# Designing an antibody Fv against peptidyl-prolyl cis-trans isomerase C

Target, peptidyl-prolyl cis-trans isomerase C: MSTIAASHILVEQKFEAEDLLKKLGEGESFADLAKKFSKCPSGQNGGQLGEFGKGQMVLPFEQAAFGLDVDQVSEPVQTQFGYHLILRTK

Starting Fv, with heavy (H:) and light (L:) chains each numbered sequentially: VH: EVQLVQSGAEVKKPGSSVKVSCKASGGSFRRQVVSWVRQAPGQGLEWMGGIFLIFDAANYAQKFQGRVTITADESTSTAYMELSSLRSEDTAVYYCAREKVGDDNGIESWGQGTLVTVSS VL: NFMLTQPHSVSESPGKTVTISCTRSSGSIGEYDVYWYQQRPGSAPTTVIYRSDKRPSGVPDRFSGSIDSSSNSASLTISGLKTEDEADYYCQSSDDSEFGAVFGGGTKLTVL

Here is the predicted structure of the unmutated complex.
Amino acid sequence: MSTIAASHILVEQKFEAEDLLKKLGEGESFADLAKKFSKCPSGQNGGQLGEFGKGQMVLPFEQAAFGLDVDQVSEPVQTQFGYHLILRTK
Amino acid sequence: EVQLVQSGAEVKKPGSSVKVSCKASGGSFRRQVVSWVRQAPGQGLEWMGGIFLIFDAANYAQKFQGRVTITADESTSTAYMELSSLRSEDTAVYYCAREKVGDDNGIESWGQGTLVTVSS
Amino acid sequence: NFMLTQPHSVSESPGKTVTISCTRSSGSIGEYDVYWYQQRPGSAPTTVIYRSDKRPSGVPDRFSGSIDSSSNSASLTISGLKTEDEADYYCQSSDDSEFGAVFGGGTKLTVL
């Protein structure tokens, strides 16, 4: 089974995720934004989730993450836990 | 085969809090959504919220927002549900339930239930 | 938000077939998975149907689930009824705003 690696930022509202995408486009670091804004504990580690395969994440997150190229950041992805930005790292 | 074993029955006074534990065995605890569902005497099932350990993020039914806190301790494979500001209407059996993420099986196991009685 | 409506009770004789309905008040029943749970008195629920029409391992094939878009409902059908099927049955579904679960009110099945 193939695996990928990703980091994420989880926020409560879609507009918060959209604002972070704008900051990323202006050159801010994904890891720094994760530390500042993510509501997940992984934010303190730059949003890193490590490696995972299919069947290991909630489905909307999995579908978005496996659709990314390495170094690509997703559009806002809604899960039952809020809105994610996903950065594929491997 | 995943088993969920919950803490024992509790009797509480109105205005207090209760924290129910749910210890999982088998499977990957980190790769699960643990949900909490309650059932008042003679009533149906009511979803309260759930947690996904990889995100360490919880989601709550709107009815319980502000009164319920769901957490987990991966090192002990235990999820917790704490309900505050208890009222007599909170008397119920509280179940934890495991949902395997990315799997077609939905809720594959339920805990045995924990009776919480709120009486003055 | 939405509700799931089930009949309060149904009854049928051993060997016969019973159908328990679950009607969704808003949104399409077919857009979201439907789950069915069996609860015997004094016991925790168990899953008998997941993702609308699938059985977990160990659930007899006389249990089946279906969707009817025209009535906006799901159904649990139990054929070859046995006395051990006497229990409460709950349906469950969701939507984008009701993450987690909305349960039906439950149906008491009596096997006479």

All structures and effects on binding below are computed, so treat them as plausible estimates, not measurements.

1. What does H:F52Y in CDR-H2 do? Prediction: The mutant binds worse than the start, which remains the current lead. H:F52 rests against a hydrophobic patch of target M57, V58 and F81 (residues without a prefix are always the target's). Tyrosine adds a hydroxyl that may be hard to accommodate in this setting, but no reliable complex emerges to show it.

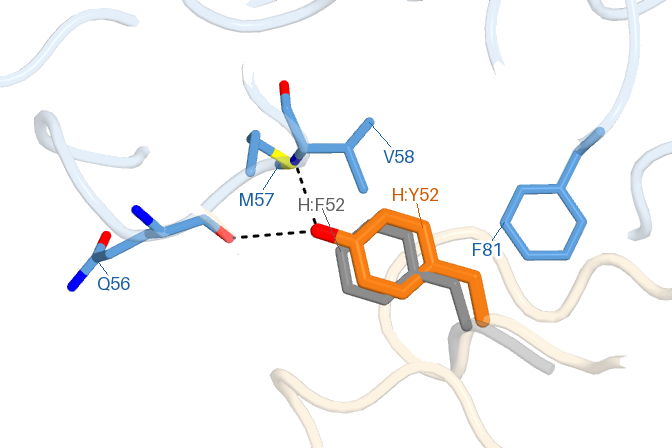
H:F52Y, with the old side chain in gray, the new one in orange and target Q56, M57, V58 and F81 in blue. Only one of the repeated predictions is pictured each time, with dashes for its possible hydrogen bonds; a bond that most other predictions lack is treated as absent in the text.

2. What about L:F99Y in CDR-L3? Prediction: This mutant is expected to bind better and becomes the current lead. The phenylalanine lies against target Q78, T79 and Q80, whereas the more polar tyrosine makes no consistent contact. The contacts do not explain the gain.

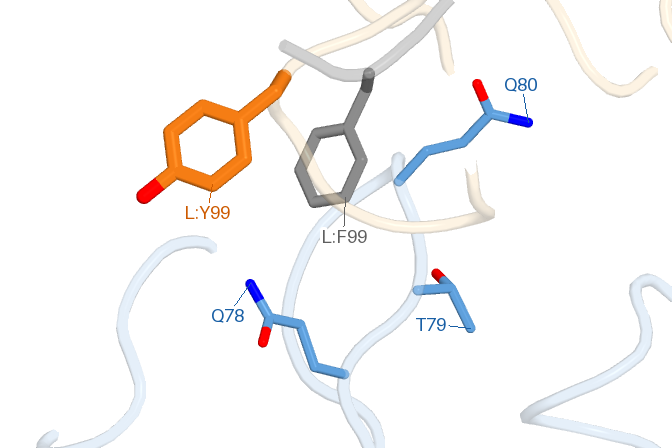
L:F99Y beside target Q78, T79 and Q80.

3. How does H:F52Y fare with L:Y99 in place? Prediction: Modelled binding is far worse, and the change is dropped. The packing against target M57, V58 and F81 again gives way to an uncertain placement, so the light-chain change does not rescue this tyrosine.

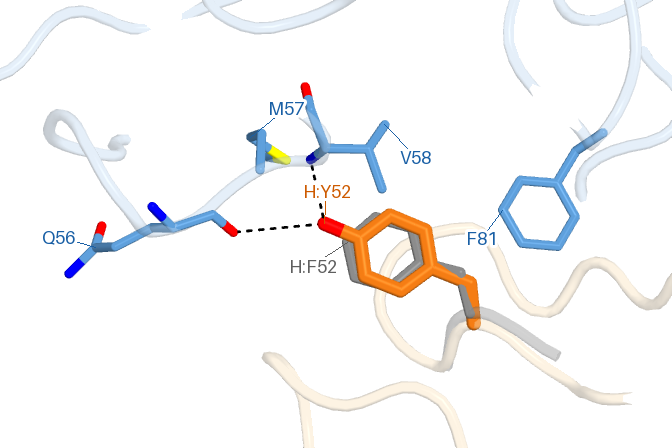
H:F52Y with target Q56, M57, V58 and F81.

4. What happens with H:R31L, H:F52Y, H:A57M and H:V101G, spread across the heavy-chain CDRs? Prediction: The mutant is predicted to bind better and becomes the current lead. Where H:A57 reaches only target F81, the long, flexible H:M57 also reaches L10, C40 and P41. H:L31 still touches Q56 but loses arginine's hydrogen bond, H:Y52 keeps V58 and F81 but leaves target M57, and H:G101 gives up Q56, M57 and V58 to graze G55. Elsewhere, H:R30 gains hydrogen bonds to the L49 and E51 backbone and H:F55 gains L49, while H:D56 loses P41 and H:N59 loses F81. Methionine's reach or the room left by glycine may help accommodate the tyrosine, but no single change can take the credit.

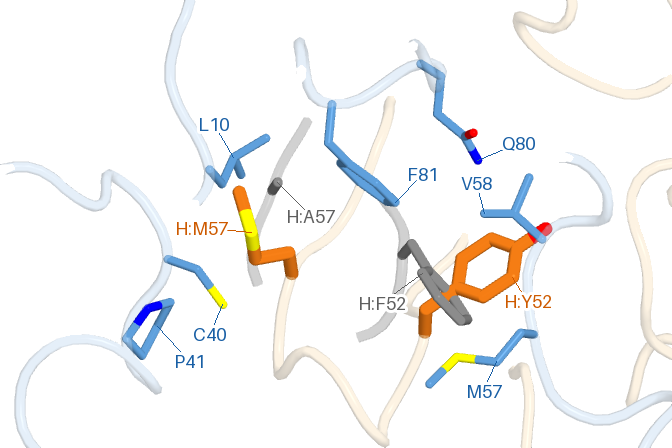
H:F52Y and H:A57M among target L10, C40, P41, V58 and F81.

5. What follows from H:L31D, H:F55R, H:D56Y and H:D103N? Prediction: Binding is expected to be far worse, so the current lead stays. In the lead, H:F55 fills a largely nonpolar pocket of target H8, C40, L49, M57, F61, F81 and H84, while H:L31 meets Q56, H:D56 brushes P41 and H:D103 meets L59. The mutant cannot be placed reliably. Burying arginine's charge in that pocket is a plausible cause, though it is not tested alone.

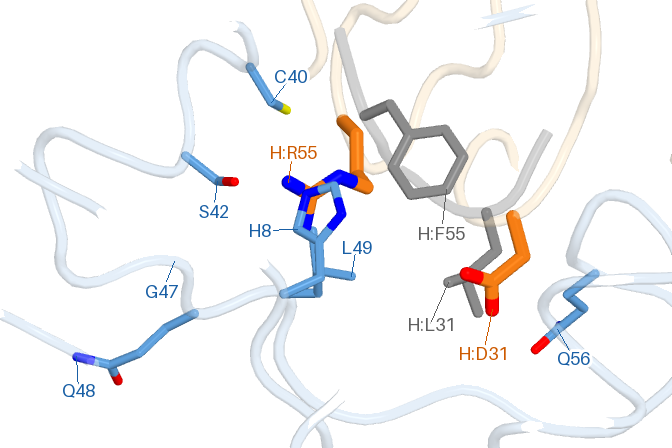
H:F55R and H:L31D, laid onto the earlier design's pose, near target H8, C40, L49 and Q56.

6. How do H:R30Y, H:I54M, H:G102F and L:E98F work together? Prediction: The mutant binds far worse in the model and is set aside. In the lead, H:R30 bonds to the target's L49 and E51 backbone, H:I54 touches target F52 and M57, H:G102 bonds backbone to backbone with target M57, and L:E98 skims Q80. No dependable arrangement replaces these contacts. A bulky ring at H:102 may obstruct the close approach that glycine allows.

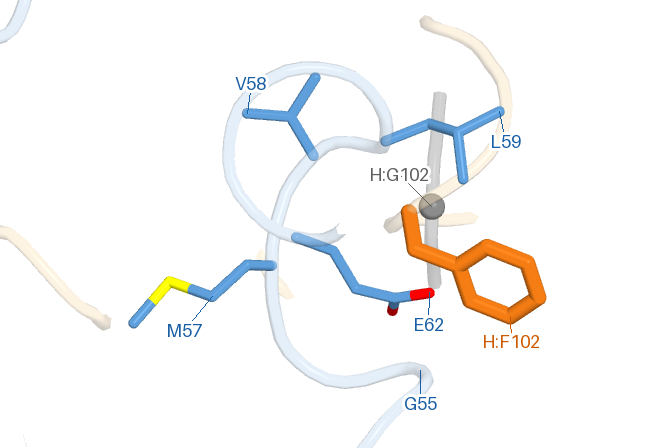
H:G102F near target G55, M57, V58, L59 and E62.

7. What if H:Y52R and H:G101E introduce charges? Prediction: Computed binding is worse, and neither change is kept. H:R52 retains target V58 and F81, H:E101 leans on G55, and H:D103 gains V58. However, H:M57 loses P41, and H:G102 loses its backbone hydrogen bond to target M57. Those losses, or a charge against a nonpolar patch, may account for the decline.

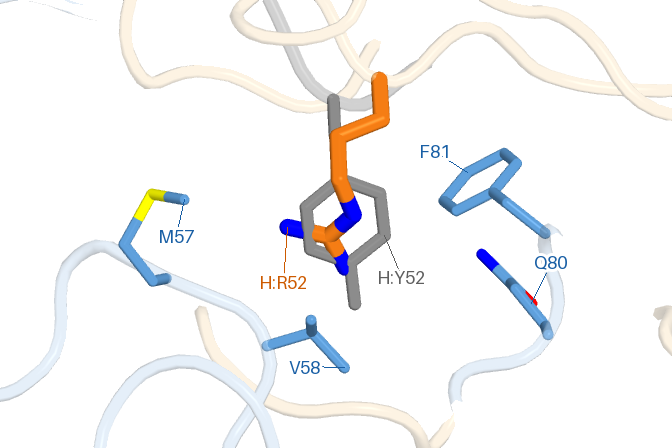
H:Y52R beside target M57, V58, Q80 and F81.

8. What comes of reshaping CDR-H2 with H:Y52W, H:F55V, H:M57G and H:N59T? Prediction: The mutant is predicted to bind far worse, leaving the current lead in place. The antibody shifts, and H:W52 adds pocket residues F61 and H84, while the small H:V55 reaches only L10, C40 and F81. H:G57 loses methionine's packing and merely grazes F81, and H:T59 touches F81 as well as Q80. H:R30 loses its bond to E51. New contacts, including a hydrogen bond from H:S28 to Q56, apparently cannot make up for the smaller side chains at H:55 and H:57.

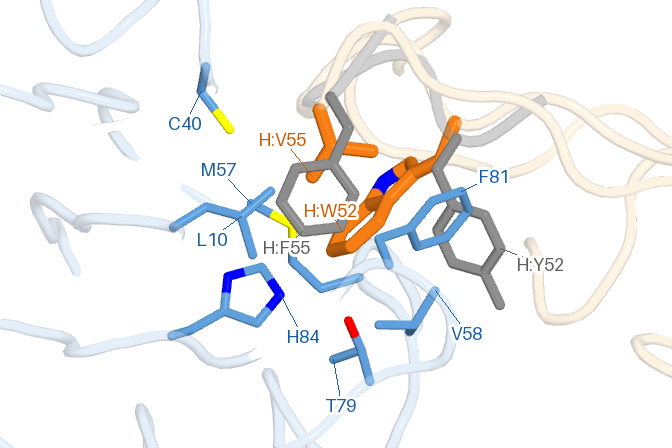
H:F55V and H:Y52W, with the old binder laid onto the new pose, near target L10, C40, V58, F81 and H84.

9. What do H:D103N in CDR-H3 and L:Y32N in CDR-L1 do? Prediction: The pair is expected to bind better and is carried forward. H:103 lies against target L59 before and after, and neither residue at L:32 holds a contact. The backbone hydrogen bond of H:G102 moves from target M57 to G55. Removing a charge beside a leucine may help, but the two effects are not separated.

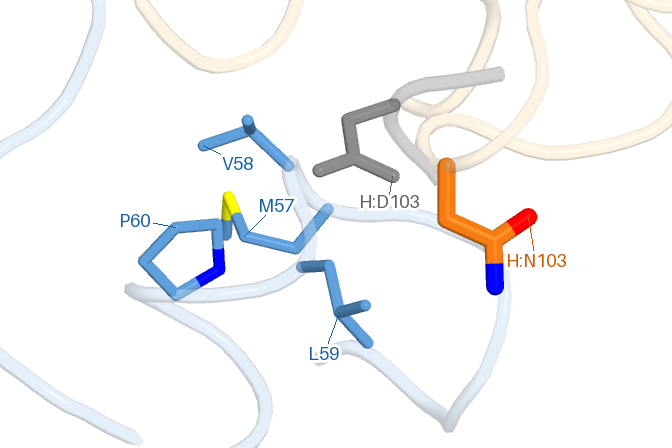
H:D103N alongside target M57, V58, L59 and P60.

10. How does a mutant with H:R30F, H:L31R, H:Y52N and H:M57A compare? Prediction: Its modelled binding is far worse, and it is discarded. No trustworthy complex forms. Phenylalanine cannot replace the side-chain hydrogen bonds of H:R30 to target L49 and E51, and H:R31 puts a charge where leucine meets target F52 and Q56. Shortening H:52 and H:57 probably also removes packing around V58, L10 and F81.

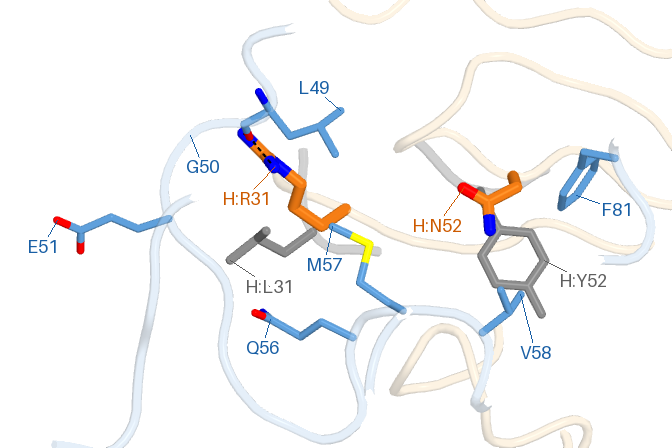
H:L31R and H:Y52N near target E51, Q56, M57, V58 and F81.

11. What about H:L31K, H:F55L and H:M57Y? Prediction: Far worse binding is expected, so the current lead stands. The mutant's position on the target is unresolved. Leucine is hydrophobic but may fill the H:F55 pocket poorly, and a rigid tyrosine may not follow methionine across L10, C40, P41 and F81. Lysine beside target F52 and Q56 could also contribute.

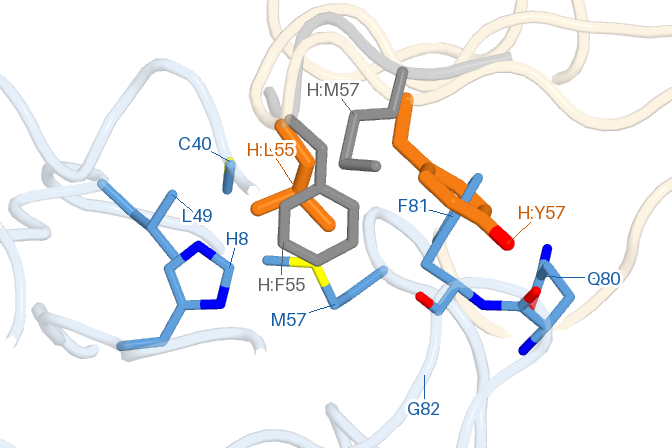
H:F55L and H:M57Y, laid onto the earlier design's pose, near target H8, C40, L49, M57 and F81.

12. What is the effect of H:F55Y with H:G102L? Prediction: This mutant is predicted to bind far worse and is not kept. It finds no convincing fit. The added hydroxyl may crowd the pocket that H:F55 occupies, or leucine may disturb the backbone bond between H:G102 and target G55.

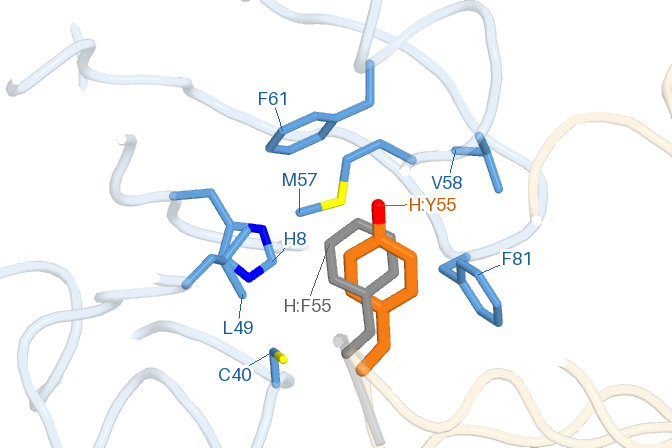
H:F55Y among target H8, C40, L49, M57, F61 and F81.

13. What does L:A101L in CDR-L3 do? Prediction: Computed binding is about the same, and the current lead is unchanged. Neither alanine nor the larger leucine engages the target consistently. H:N103 gains contact with G55, a backbone hydrogen bond with target M57 and a hydrogen bond to E62, so added contacts need not mean better predicted binding.

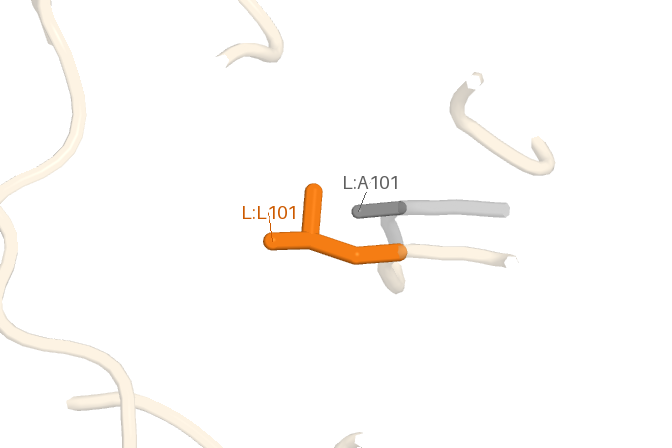
L:A101L, with no target residue close enough to draw.

14. What happens with H:I54N, H:F55E, H:G102F and H:N103V? Prediction: Binding is modelled as far worse, and none of the changes is retained. No reliable complex remains. In the lead, H:I54 covers target L49, F52 and M57 next to the buried H:F55, so polar or charged replacements probably pay heavily for shedding water. The CDR-H3 changes may also upset contacts with G55 and L59.

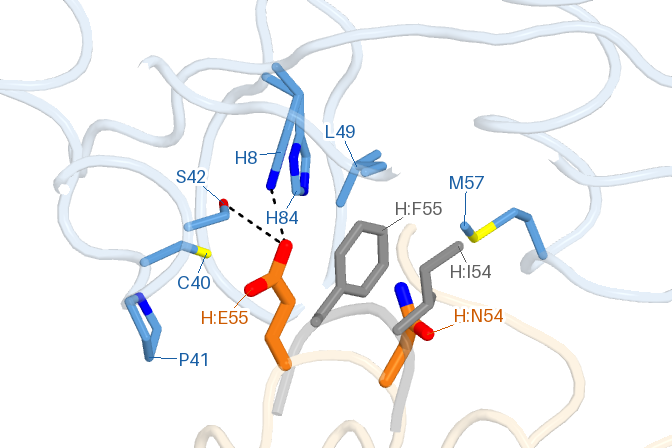
H:F55E and H:I54N near target H8, C40, L49, M57 and H84.

15. How does H:N59G in CDR-H2 fare? Prediction: The mutant is expected to bind worse, so asparagine stays. H:N59 sits against target Q80, whereas glycine only skims Q80 and F81, and H:G102 loses its backbone bond to G55. The side chain may help steady the antibody's orientation.

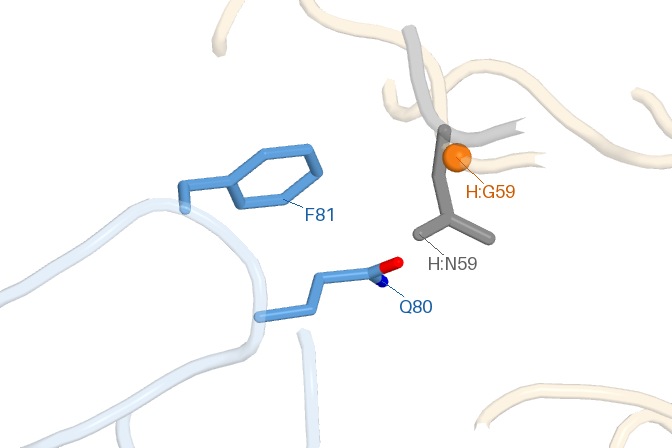
H:N59G beside target Q80 and F81.

16. What do H:E99L and H:K100F in CDR-H3 do alongside L:A101L? Prediction: The mutant is predicted to bind better and becomes the current lead. Of the old residues, only H:K100 even brushes the target, at G55, and none of the new ones holds a contact. H:N103 gains G55 and a backbone bond with target M57, but both also appear with L:A101L alone, without benefit. The hydrophobic replacements may support the loop from within, although the contacts do not settle this.

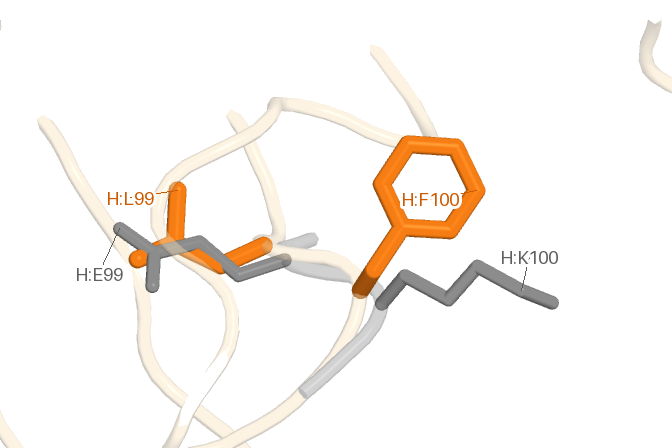
H:K100F and H:E99L, with no target residue close enough to draw.

Mutant 16 is the best design overall and is predicted to bind far better than the start, with a confidently modelled interface. It carries H:R31L, H:F52Y, H:A57M, H:E99L, H:K100F, H:V101G, H:D103N, L:Y32N, L:F99Y and L:A101L.

Final sequence: VH: EVQLVQSGAEVKKPGSSVKVSCKASGGSFRLQVVSWVRQAPGQGLEWMGGIYLIFDMANYAQKFQGRVTITADESTSTAYMELSSLRSEDTAVYYCARLFGGNDNGIESWGQGTLVTVSS VL: NFMLTQPHSVSESPGKTVTISCTRSSGSIGENDVYWYQQRPGSAPTTVIYRSDKRPSGVPDRFSGSIDSSSNSASLTISGLKTEDEADYYCQSSDDSEYGLVFGGGTKLTVL

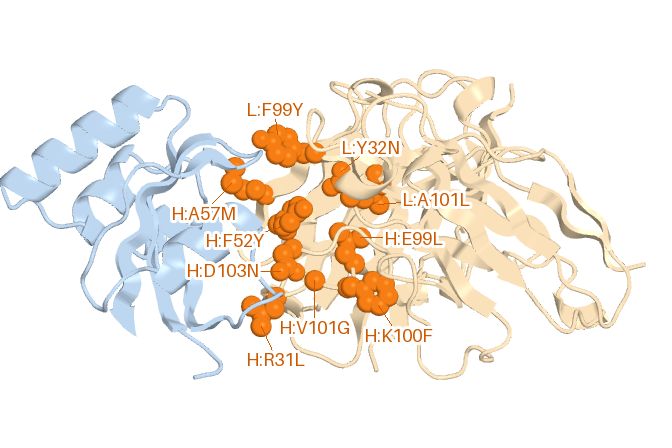
The whole final complex, with the target in pale blue, the binder in pale orange and side chains that differ from the start as orange spheres.

For this target, the predictions favor a hydrophobic CDR-H2: phenylalanine at H:55 in the pocket, isoleucine at H:54 beside it, and methionine at H:57 across L10, C40, P41 and F81. H:52 suits an aromatic ring against V58 and F81. Tyrosine there ends up hydrogen bonding to Q80, but is favored only in company with other changes.

Around that core, they favor arginine at H:30 bonding to the target backbone, glycine at H:102 and a neutral asparagine at H:103 bonding to the backbone of target G55 and M57, and H:N59 and L:Y99 against Q80. They disfavor stripping the H:59 side chain. They also argue against replacing H:F55 or H:R30, enlarging H:G102 or shrinking H:M57, although those warnings come from mutants with several changes at once.